Edits to a minibinder against a Nocardioides DUF2695 protein

The target was a DUF2695 domain-containing protein from Nocardioides, or possibly one domain of it.

Target sequence: MSETSVALEAERYLQAVVEAEPQEGECLVCFVTRMVEEHGCDTTYLWARRFRDLRSPTATGLEKRYWERLITCDCLIGHAHRLVQELMVRDVHTDELEPPLHQPSCAGVRRTSTQACANWERVRRA

Starting binder sequence: SDEELLKELEELADELIKNPSEENARRFARLLTEVFNKFLKKGASRETYKRLHRIVLRVYEFMDEKYKNESEFFDDFLIYLEAMLKQIEKKIQ

This is the structural model for those sequences.
């Protein structure tokens, strides 16, 4: 095994570790959405808890506040939010707005915030 | 057993439809989430997921018709039910 191959594996491992944690300024919704997309949802708050533990450890009521709004797992965090209209793209065939192919970069939040960044709004009933 | 869990859930669905309230909706949501999680972890047949879907859809259609736009809570409940239906449908595919 060459030294180059070992260096590539180490770099891939480090990037995976960095990508599995909230990036600087990344909001909870962006982080959880990214993690669920890559790893799936096990019907718990696995990724929301990871965010809380790393960024806002004193927010001990986070899961309870979500449950009160019937946001019962990481998947539901994603389903309960949608990108603001300014970030949606229009489907040429249906003339309907849909999310862009790639998730937009997070608009940023304070380090300890558990709020969604400006890219997101709560889904509302029509 | 799966059958017993589905029977309990159906009973809560019946109670919610007969006596709509935030308390009954939360009881239904809690058991539904628990049942779905158990089915995902231990595996369940496509037919079991179809039965689960029928129970949840019945509640959804009732609540959407009667309680749409009645309160922030019931709108949240409808959004929750929609998300759960989508997840269950993926298991039926």
């Amino acid at each position: 095994m060459s030294e180059t191959s070992v260096a590539l594996e180490a770099e891939r491992y480090l990037q995976a570790v960095v990508e599995a944690e909230p990036q600087e300024g990344e909001c909870l919704v962006c982080f959880v959405t990214r993690m669920v997309e890559e790893h799936g949802c096990d019907t718990t708050y696995l990724w929301a808890r990871r965010f809380r533990d790393l960024r806002s450890p004193t927010a001990t009521g986070l899961e309870k506040r979500y449950w009160e709004r019937l946001i019962t797992c990481d998947c539901l965090i994603g389903h309960a939010h949608r990108l603001v209209q300014e970030l949606m793209v229009r489907d040429v065939h249906t003339d309907e707005l849909e999310p862009p192919l790639h998730q937009p970069s997070c608009a940023g939040v304070r380090r300890t915030s558990t709020q969604a960044c400006a890219n997101w709004e709560r889904v509302r009933r029509a | 057993s799966d059958e017993e869990l589905l029977k309990e859930l159906e009973e809560l669905a019946d109670e919610l439809i007969k006596n709509p309230s935030e308390e009954n909706a939360r009881r239904f949501a809690r058991l539904l989430t628990e049942v779905f999680n158990k089915f995902l972890k231990k595996g369940a047949s496509r037919e079991t997921y179809k039965r689960l879907h029928r129970i949840v859809l019945r509640v959804y259609e009732f609540m959407d018709e009667k309680y749409k736009n009645e309160s922030e809570f019931f709108d949240d409940f409808l959004i929750y039910l929609e998300a759960m239906l989508k997840q269950i449908e993926k298991k039926i595919q």

Nothing was measured in the lab: all structures were predicted, and each effect was judged by computation.

The first trial changed the binder's R to E at position 30, D to P at position 75 and D to N at position 76. It scored below the starting design, which remained the template. Binder D76, in helix 4, had formed salt bridges with target R69 and R122, whereas neutral N76 only grazed the target, and binder E72 also lost its bridge to target R69. Positions 30 and 75 kept their contacts. The lost charge pairing was a likely cause, although proline may also have strained the helix.

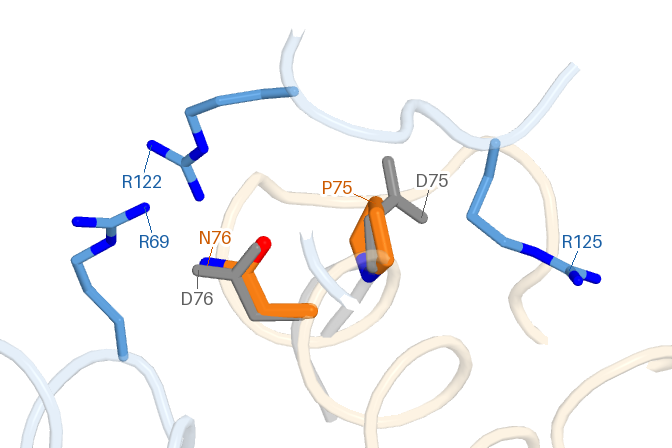
D to N at position 76 and D to P at position 75 near target R69, R122 and R125, with old side chains gray, new ones orange and target residues blue. These views use one predicted model apiece and draw its polar contacts as dashes; a bond that most other predictions lack is treated as absent in the text.

Trial 2 combined R to Y at position 30 with E to W at position 72 and scored level with the template, so neither edit was kept. In helix 2, binder Y30 retained the packing on target W67 and added target L70. Binder W72 traded the salt bridge with target R69 for packing against target R122 and R124, which may have compensated.

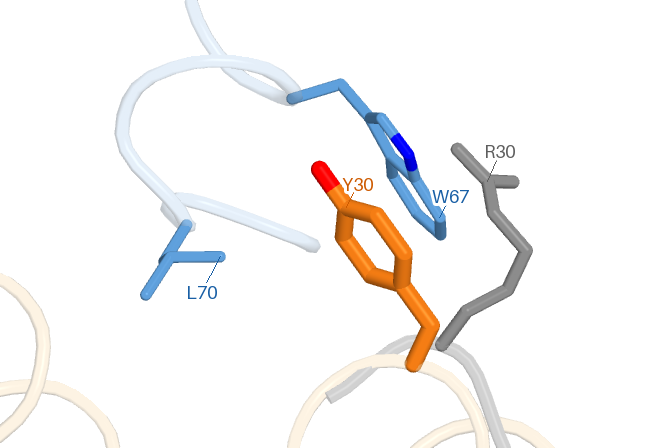
R to Y at position 30, with target W67 and L70.

Trial 3 introduced N to K at position 37, E to F at position 72 and E to D at position 82, a set expected to reduce affinity. Binder K37 still hydrogen-bonded to target T43, now through that residue's backbone. Binder F72 rested on target R124 instead of pairing with target R69, and the shorter D82 no longer reached target R125. Giving up two salt bridges at once plausibly explained the decline.

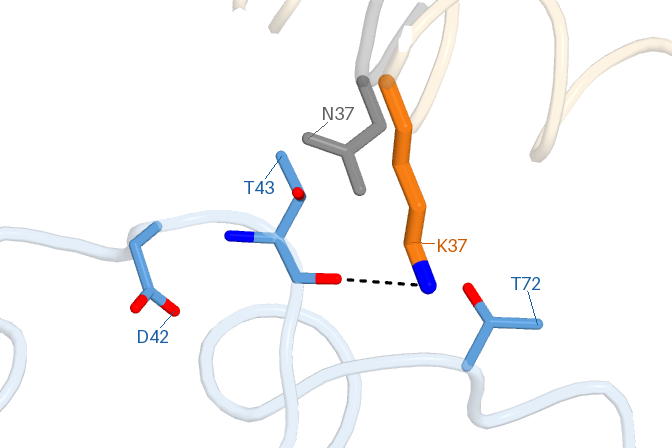
N to K at position 37, with target D42, T43 and T72.

In trial 4, D to E at position 75, L to I at position 78 and E to Y at position 82 together scored below the template. All three binder positions had contacted target R125. I78 still did, but E75 turned to a salt bridge with target R124, and Y82 made no lasting contact. A new hydrogen bond from binder Y60 to target R125 apparently did not offset these shifts and the packing lost by binder R26 and R30.

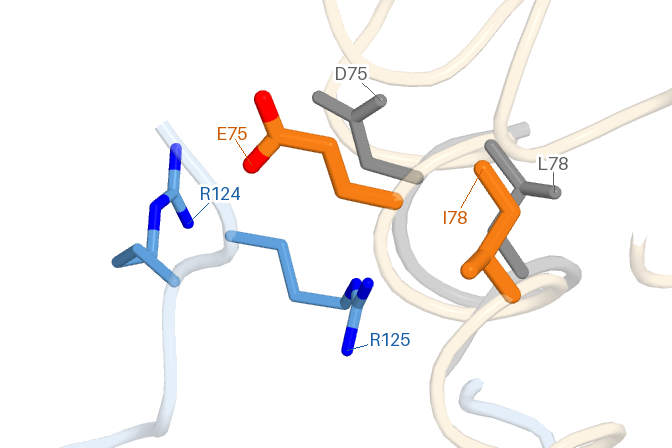
D to E at position 75 and L to I at position 78, with target R124 and R125.

Trial 5 made R to H at position 26, I to L at position 79 and E to K at position 82. A large reduction in affinity was expected. Binder H26 lay against target L70 and lacked the arginine's hydrogen bond to the backbone of target E68. Binder L79 did not reproduce the isoleucine's packing on target V123 and R125, and K82 put a positive charge where an acid had paired with that arginine. Binder D64 and L78 also let go of target R125, suggesting that the grip on the target's C-terminal tail had loosened.

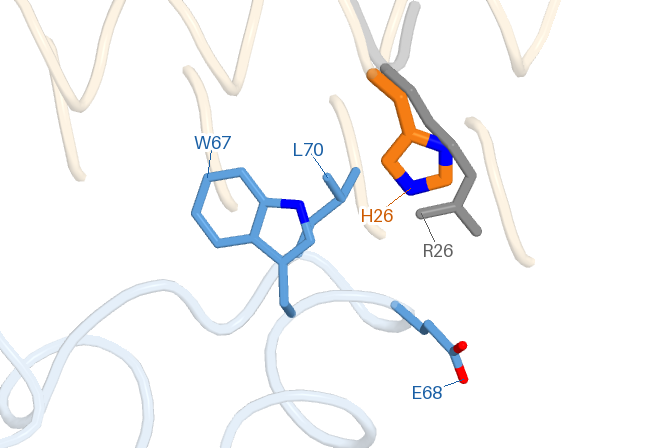
R to H at position 26, with target W67, E68 and L70.

Trial 6 paired E to R at position 72 with I to M at position 79 and scored below the template. Binder M79 preserved the packing on target V123 and R125. Binder R72, however, placed a positive charge beside target R69, and binder D76 lost its bridge to target R122. Repulsion was the more evident explanation, though the methionine was not tested alone.

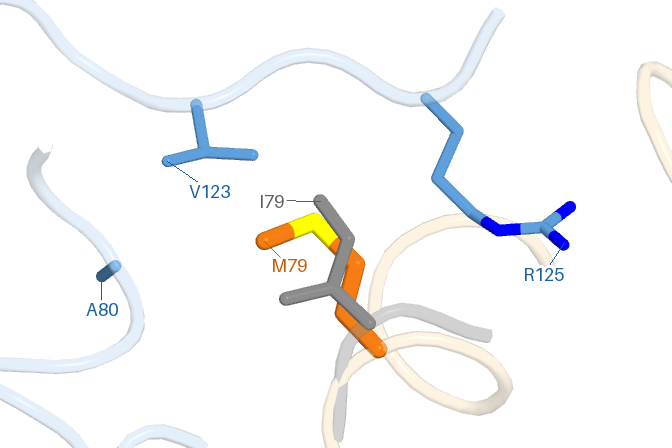
I to M at position 79, with target A80, V123 and R125.

The edits in trial 7 were D to F at position 75, F to M at position 77 and Y to H at position 80, and they were expected to reduce affinity. Binder F75 spread across target V123, R124 and R125, M77 stayed on target L70, and H80 added a hydrogen bond to the backbone of that leucine. Elsewhere, binder D64 and E72 lost their salt bridges and L78 left target R125. The extra local contacts seemed to come at the expense of the surrounding network.

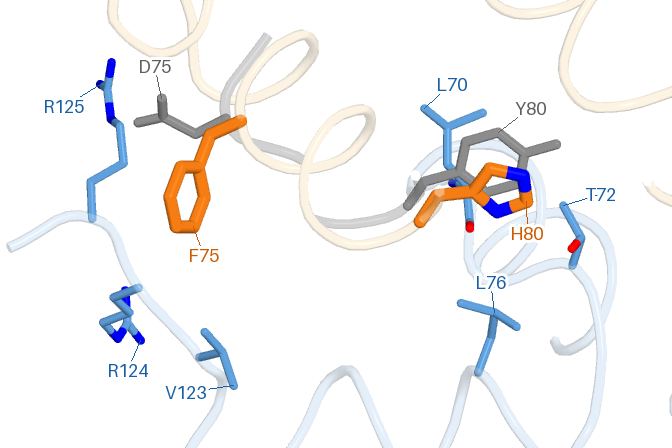
Y to H at position 80 and D to F at position 75, with target L70, T72, L76 and V123 to R125.

Trial 8 changed K to M at position 68 and I to K at position 79 and scored far below the template. The binder could not be placed on the target with confidence, so no new contacts could be read. Binder K68, in a loop, had only brushed target R125, whereas I79 had packed on target V123 and R125. A positive charge at this hydrophobic contact, next to an arginine, was the likelier cause.

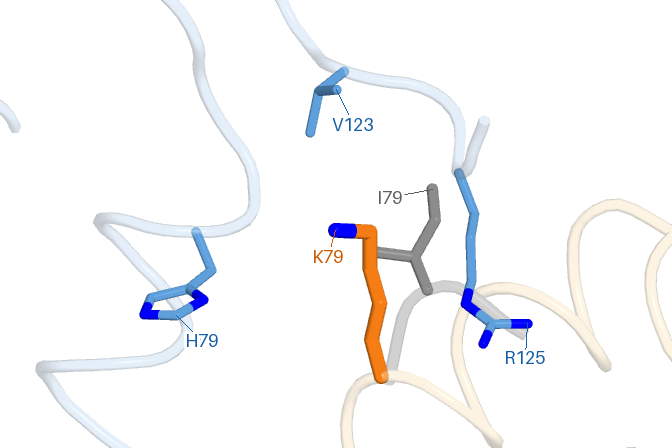
I to K at position 79, with target H79, V123 and R125.

Trial 9 changed F to L at position 36 and L to M at position 40, both in helix 2. The pair was expected to enhance affinity and entered the template. Binder L36 kept the contact with target T43, and M40 packed on this threonine, which the leucine had hardly reached. Binder N37 exchanged its packing on target T43 for a hydrogen bond to the backbone of target D42, and binder K86 met target H79. A smaller side chain beside a longer, flexible one may have fitted this target loop better.

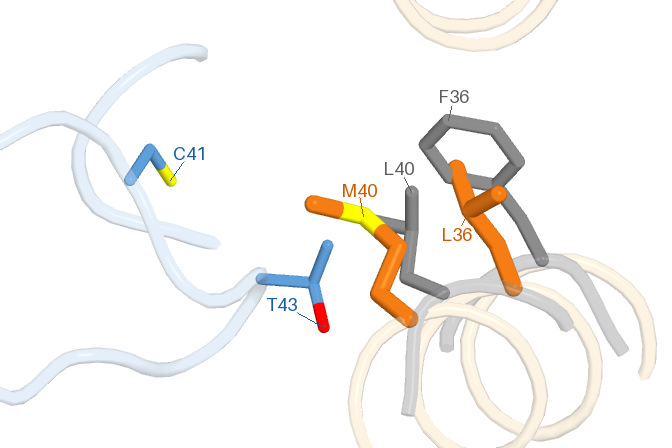
L to M at position 40 and F to L at position 36, with target C41 and T43.

In trial 10, R to Q at position 30 and D to N at position 64 scored on a par with the template and were not retained. Binder Q30 packed on target W67 as the arginine had. In helix 3, binder N64 replaced the salt bridge to target R125 with a hydrogen bond, suggesting that a neutral polar partner sufficed there.

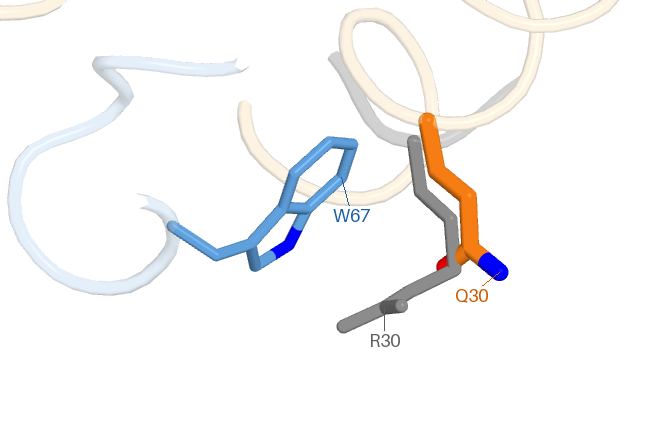
R to Q at position 30, with target W67.

Trial 11 combined T to F at position 33 with Q to W at position 87. No change in affinity was expected, and the template stayed as it was. Binder F33 extended its packing from target W67 to target T43, T72 and C73, while W87 moved from target C75 to target T43 and C73. Binder L36 and N37 each lost a contact with the same region, so the bulky rings may have displaced as much as they added.

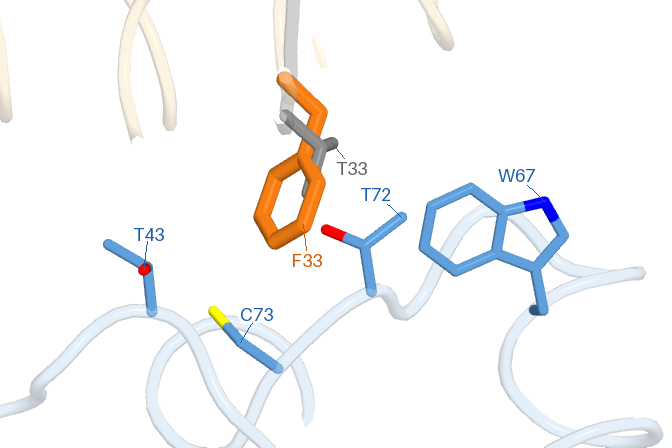
T to F at position 33, with target T43, W67, T72 and C73.

Trial 12 made R to G at position 30 and Y to F at position 80, scored about the same as the template and was set aside. Binder G30 all but lost contact with target W67, while F80 kept target L70 and T72 and added target L76. Either both edits mattered little or their effects cancelled.

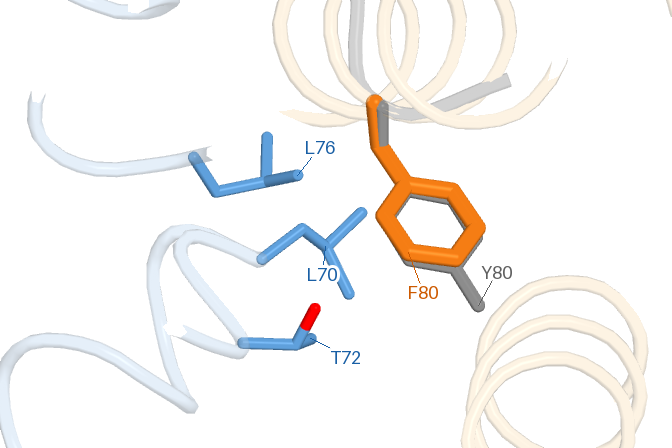
Y to F at position 80, with target L70, T72 and L76.

Trial 13 brought together T to H at position 33, N to S at position 37 and Y to F at position 80. It scored above the template and replaced it. Binder H33 packed on target T72 as well as W67, and the small S37 kept the hydrogen bond to target T43 while giving up the one to target D42. Binder F80 held target L70 and T72 without a hydroxyl, and L36 slipped off target T43. The histidine's wider reach may have helped, but no edit was isolated.

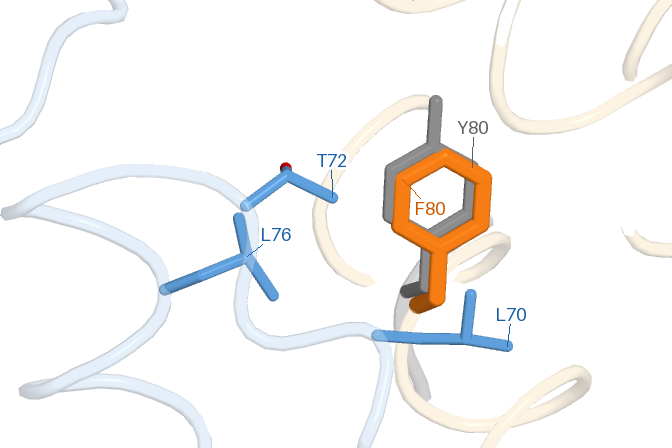
Y to F at position 80, with target L70, T72 and L76.

Trial 14 reverted H to T at position 33 and changed E to Y at position 72, which was expected to reduce affinity. Binder T33 kept target W67 but lost target T72. Binder Y72 gave up the salt bridge with target R69 and, unlike the earlier tryptophan, found no stable contact in return. Either loss could have contributed.

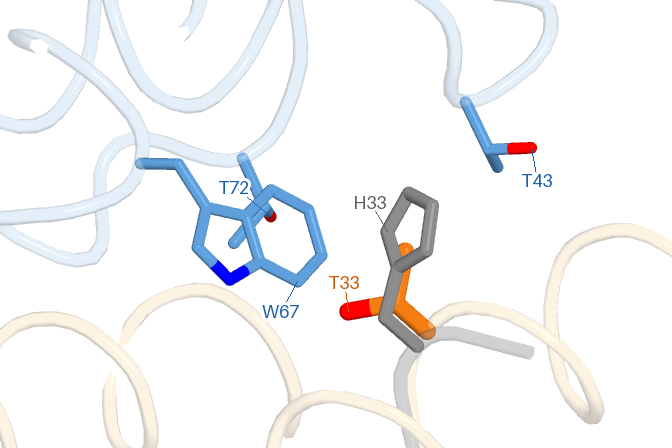
H to T at position 33, with target T43, W67 and T72.

In trial 15, Y to F at position 60 and A to G at position 83 scored above the template, and both were carried forward. Binder position 60, in helix 3, remained marginal to target R125. Binder A83 had packed on target L76 and H79, whereas G83 hydrogen-bonded to that histidine through its backbone. The backbone of binder I79 did likewise, and binder F80 gained target L76. Removing the methyl group may have let helix 4 settle closer to the target helix.

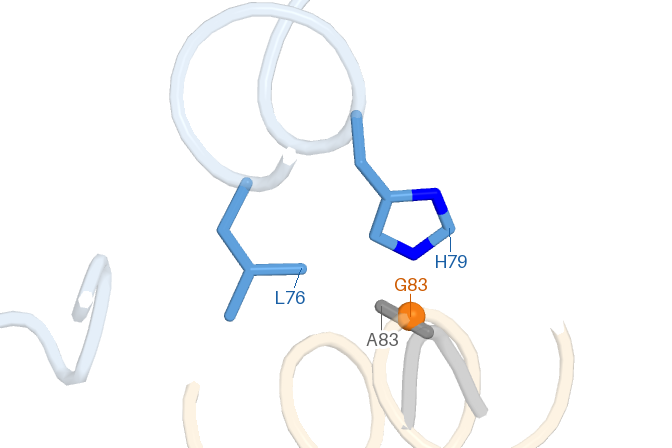
A to G at position 83, with target L76 and H79.

Trial 16 changed I to V at position 79 and E to P at position 82. Affinity was expected to stay about the same, and the edits were dropped. Binder V79, β-branched like isoleucine, kept all of that residue's contacts. Binder P82 exchanged the salt bridge with target R125 for packing on target A126. The bridge thus appeared dispensable here, so its loss alone might not explain the declines in trials 3 to 5.

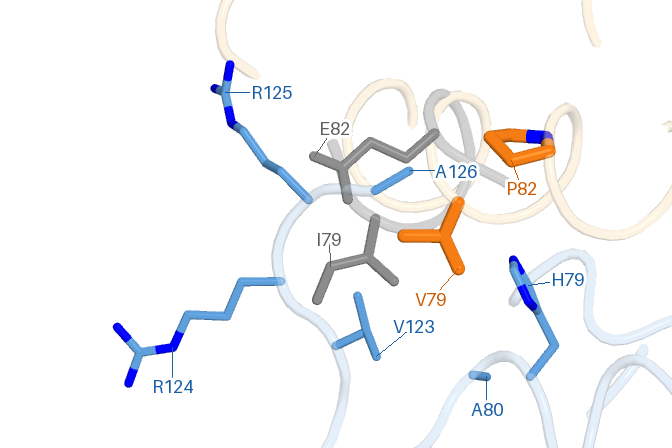
I to V at position 79 and E to P at position 82, with target H79, A80 and V123 to A126.

Trial 17, with R to Y at position 26 and F to Q at position 60, scored level with the template and was not adopted. Unlike the earlier histidine, binder Y26 preserved the hydrogen bond to the backbone of target E68, and it also packed on target L70. Binder Q60 lost only a faint contact with target R125.

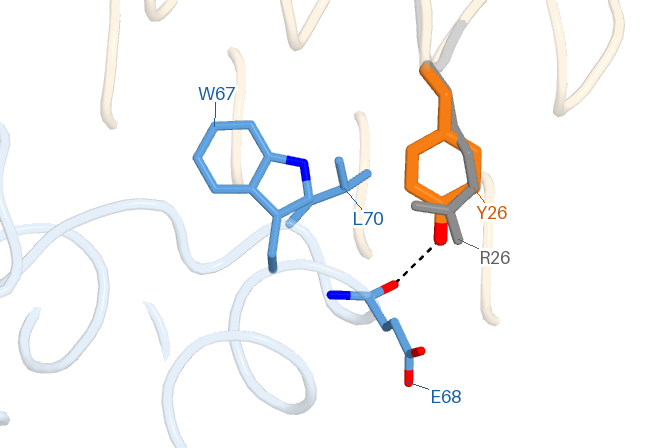
R to Y at position 26, with target W67, E68 and L70.

Trial 18 changed K to N at position 66, in helix 3, and S to E at position 71, in the following loop. Expected affinity was essentially unchanged, and the template was kept. Neither binder position held a contact with the target before or after, consistent with the lack of effect.

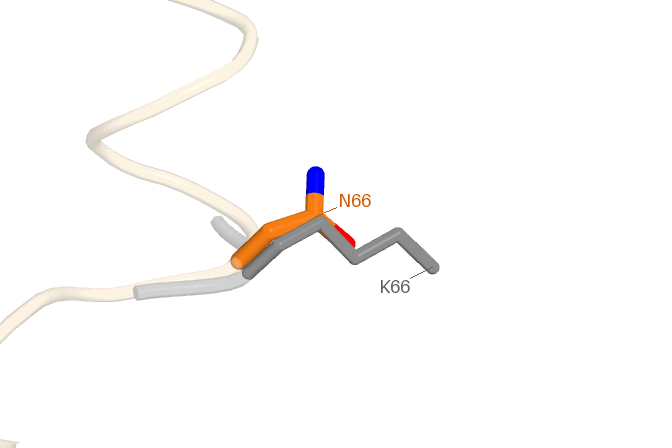
K to N at position 66, with no target residue close enough to be drawn.

The best design overall came from trial 15 and scored far above the start, with a confidently predicted interface. It carried H33, L36, S37, M40, F60, F80 and G83, and in its model binder H33 also hydrogen-bonded to the backbones of target T43 and T72.

Final binder sequence: SDEELLKELEELADELIKNPSEENARRFARLLHEVLSKFMKKGASRETYKRLHRIVLRVFEFMDEKYKNESEFFDDFLIFLEGMLKQIEKKIQ

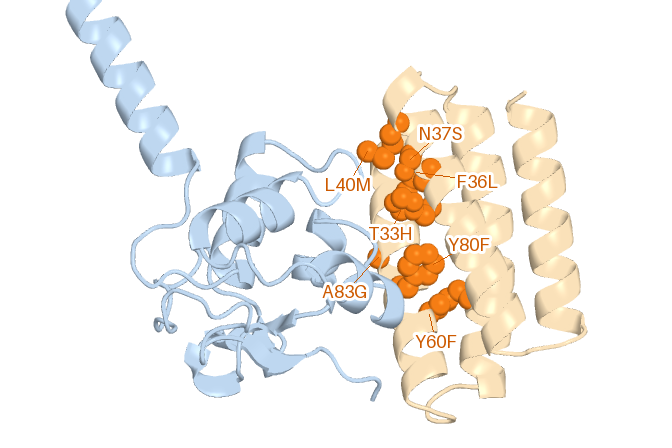
The whole final complex, with the target pale blue, the binder pale orange and side chains that differ from the start as orange spheres.

Taken together, the predictions favored a binder whose helix 4 offered acids at positions 72 and 76 to target R69 and R122, a β-branched hydrophobic residue at 79 to target V123 and R125, and phenylalanines at 73, 77 and 80 around target L70. They also favored glycine at binder position 83, facing target H79. On helix 2, the preferred combination was histidine at 33 against target W67 and T72, leucine at 36, serine at 37 and methionine at 40 near target T43, and a hydrogen-bond donor at 26 for the backbone of target E68. Binder positions 30, 64, 66 and 71 appeared tolerant.

The predictions disfavored positive charges at binder positions 72, 79 and 82, close to the target's arginines, and the loss of several salt bridges at once. Every set that replaced binder D75 scored lower, and bulky aromatics that added contacts brought no net gain. Because edits were always made in groups, each preference for a single position remained an inference.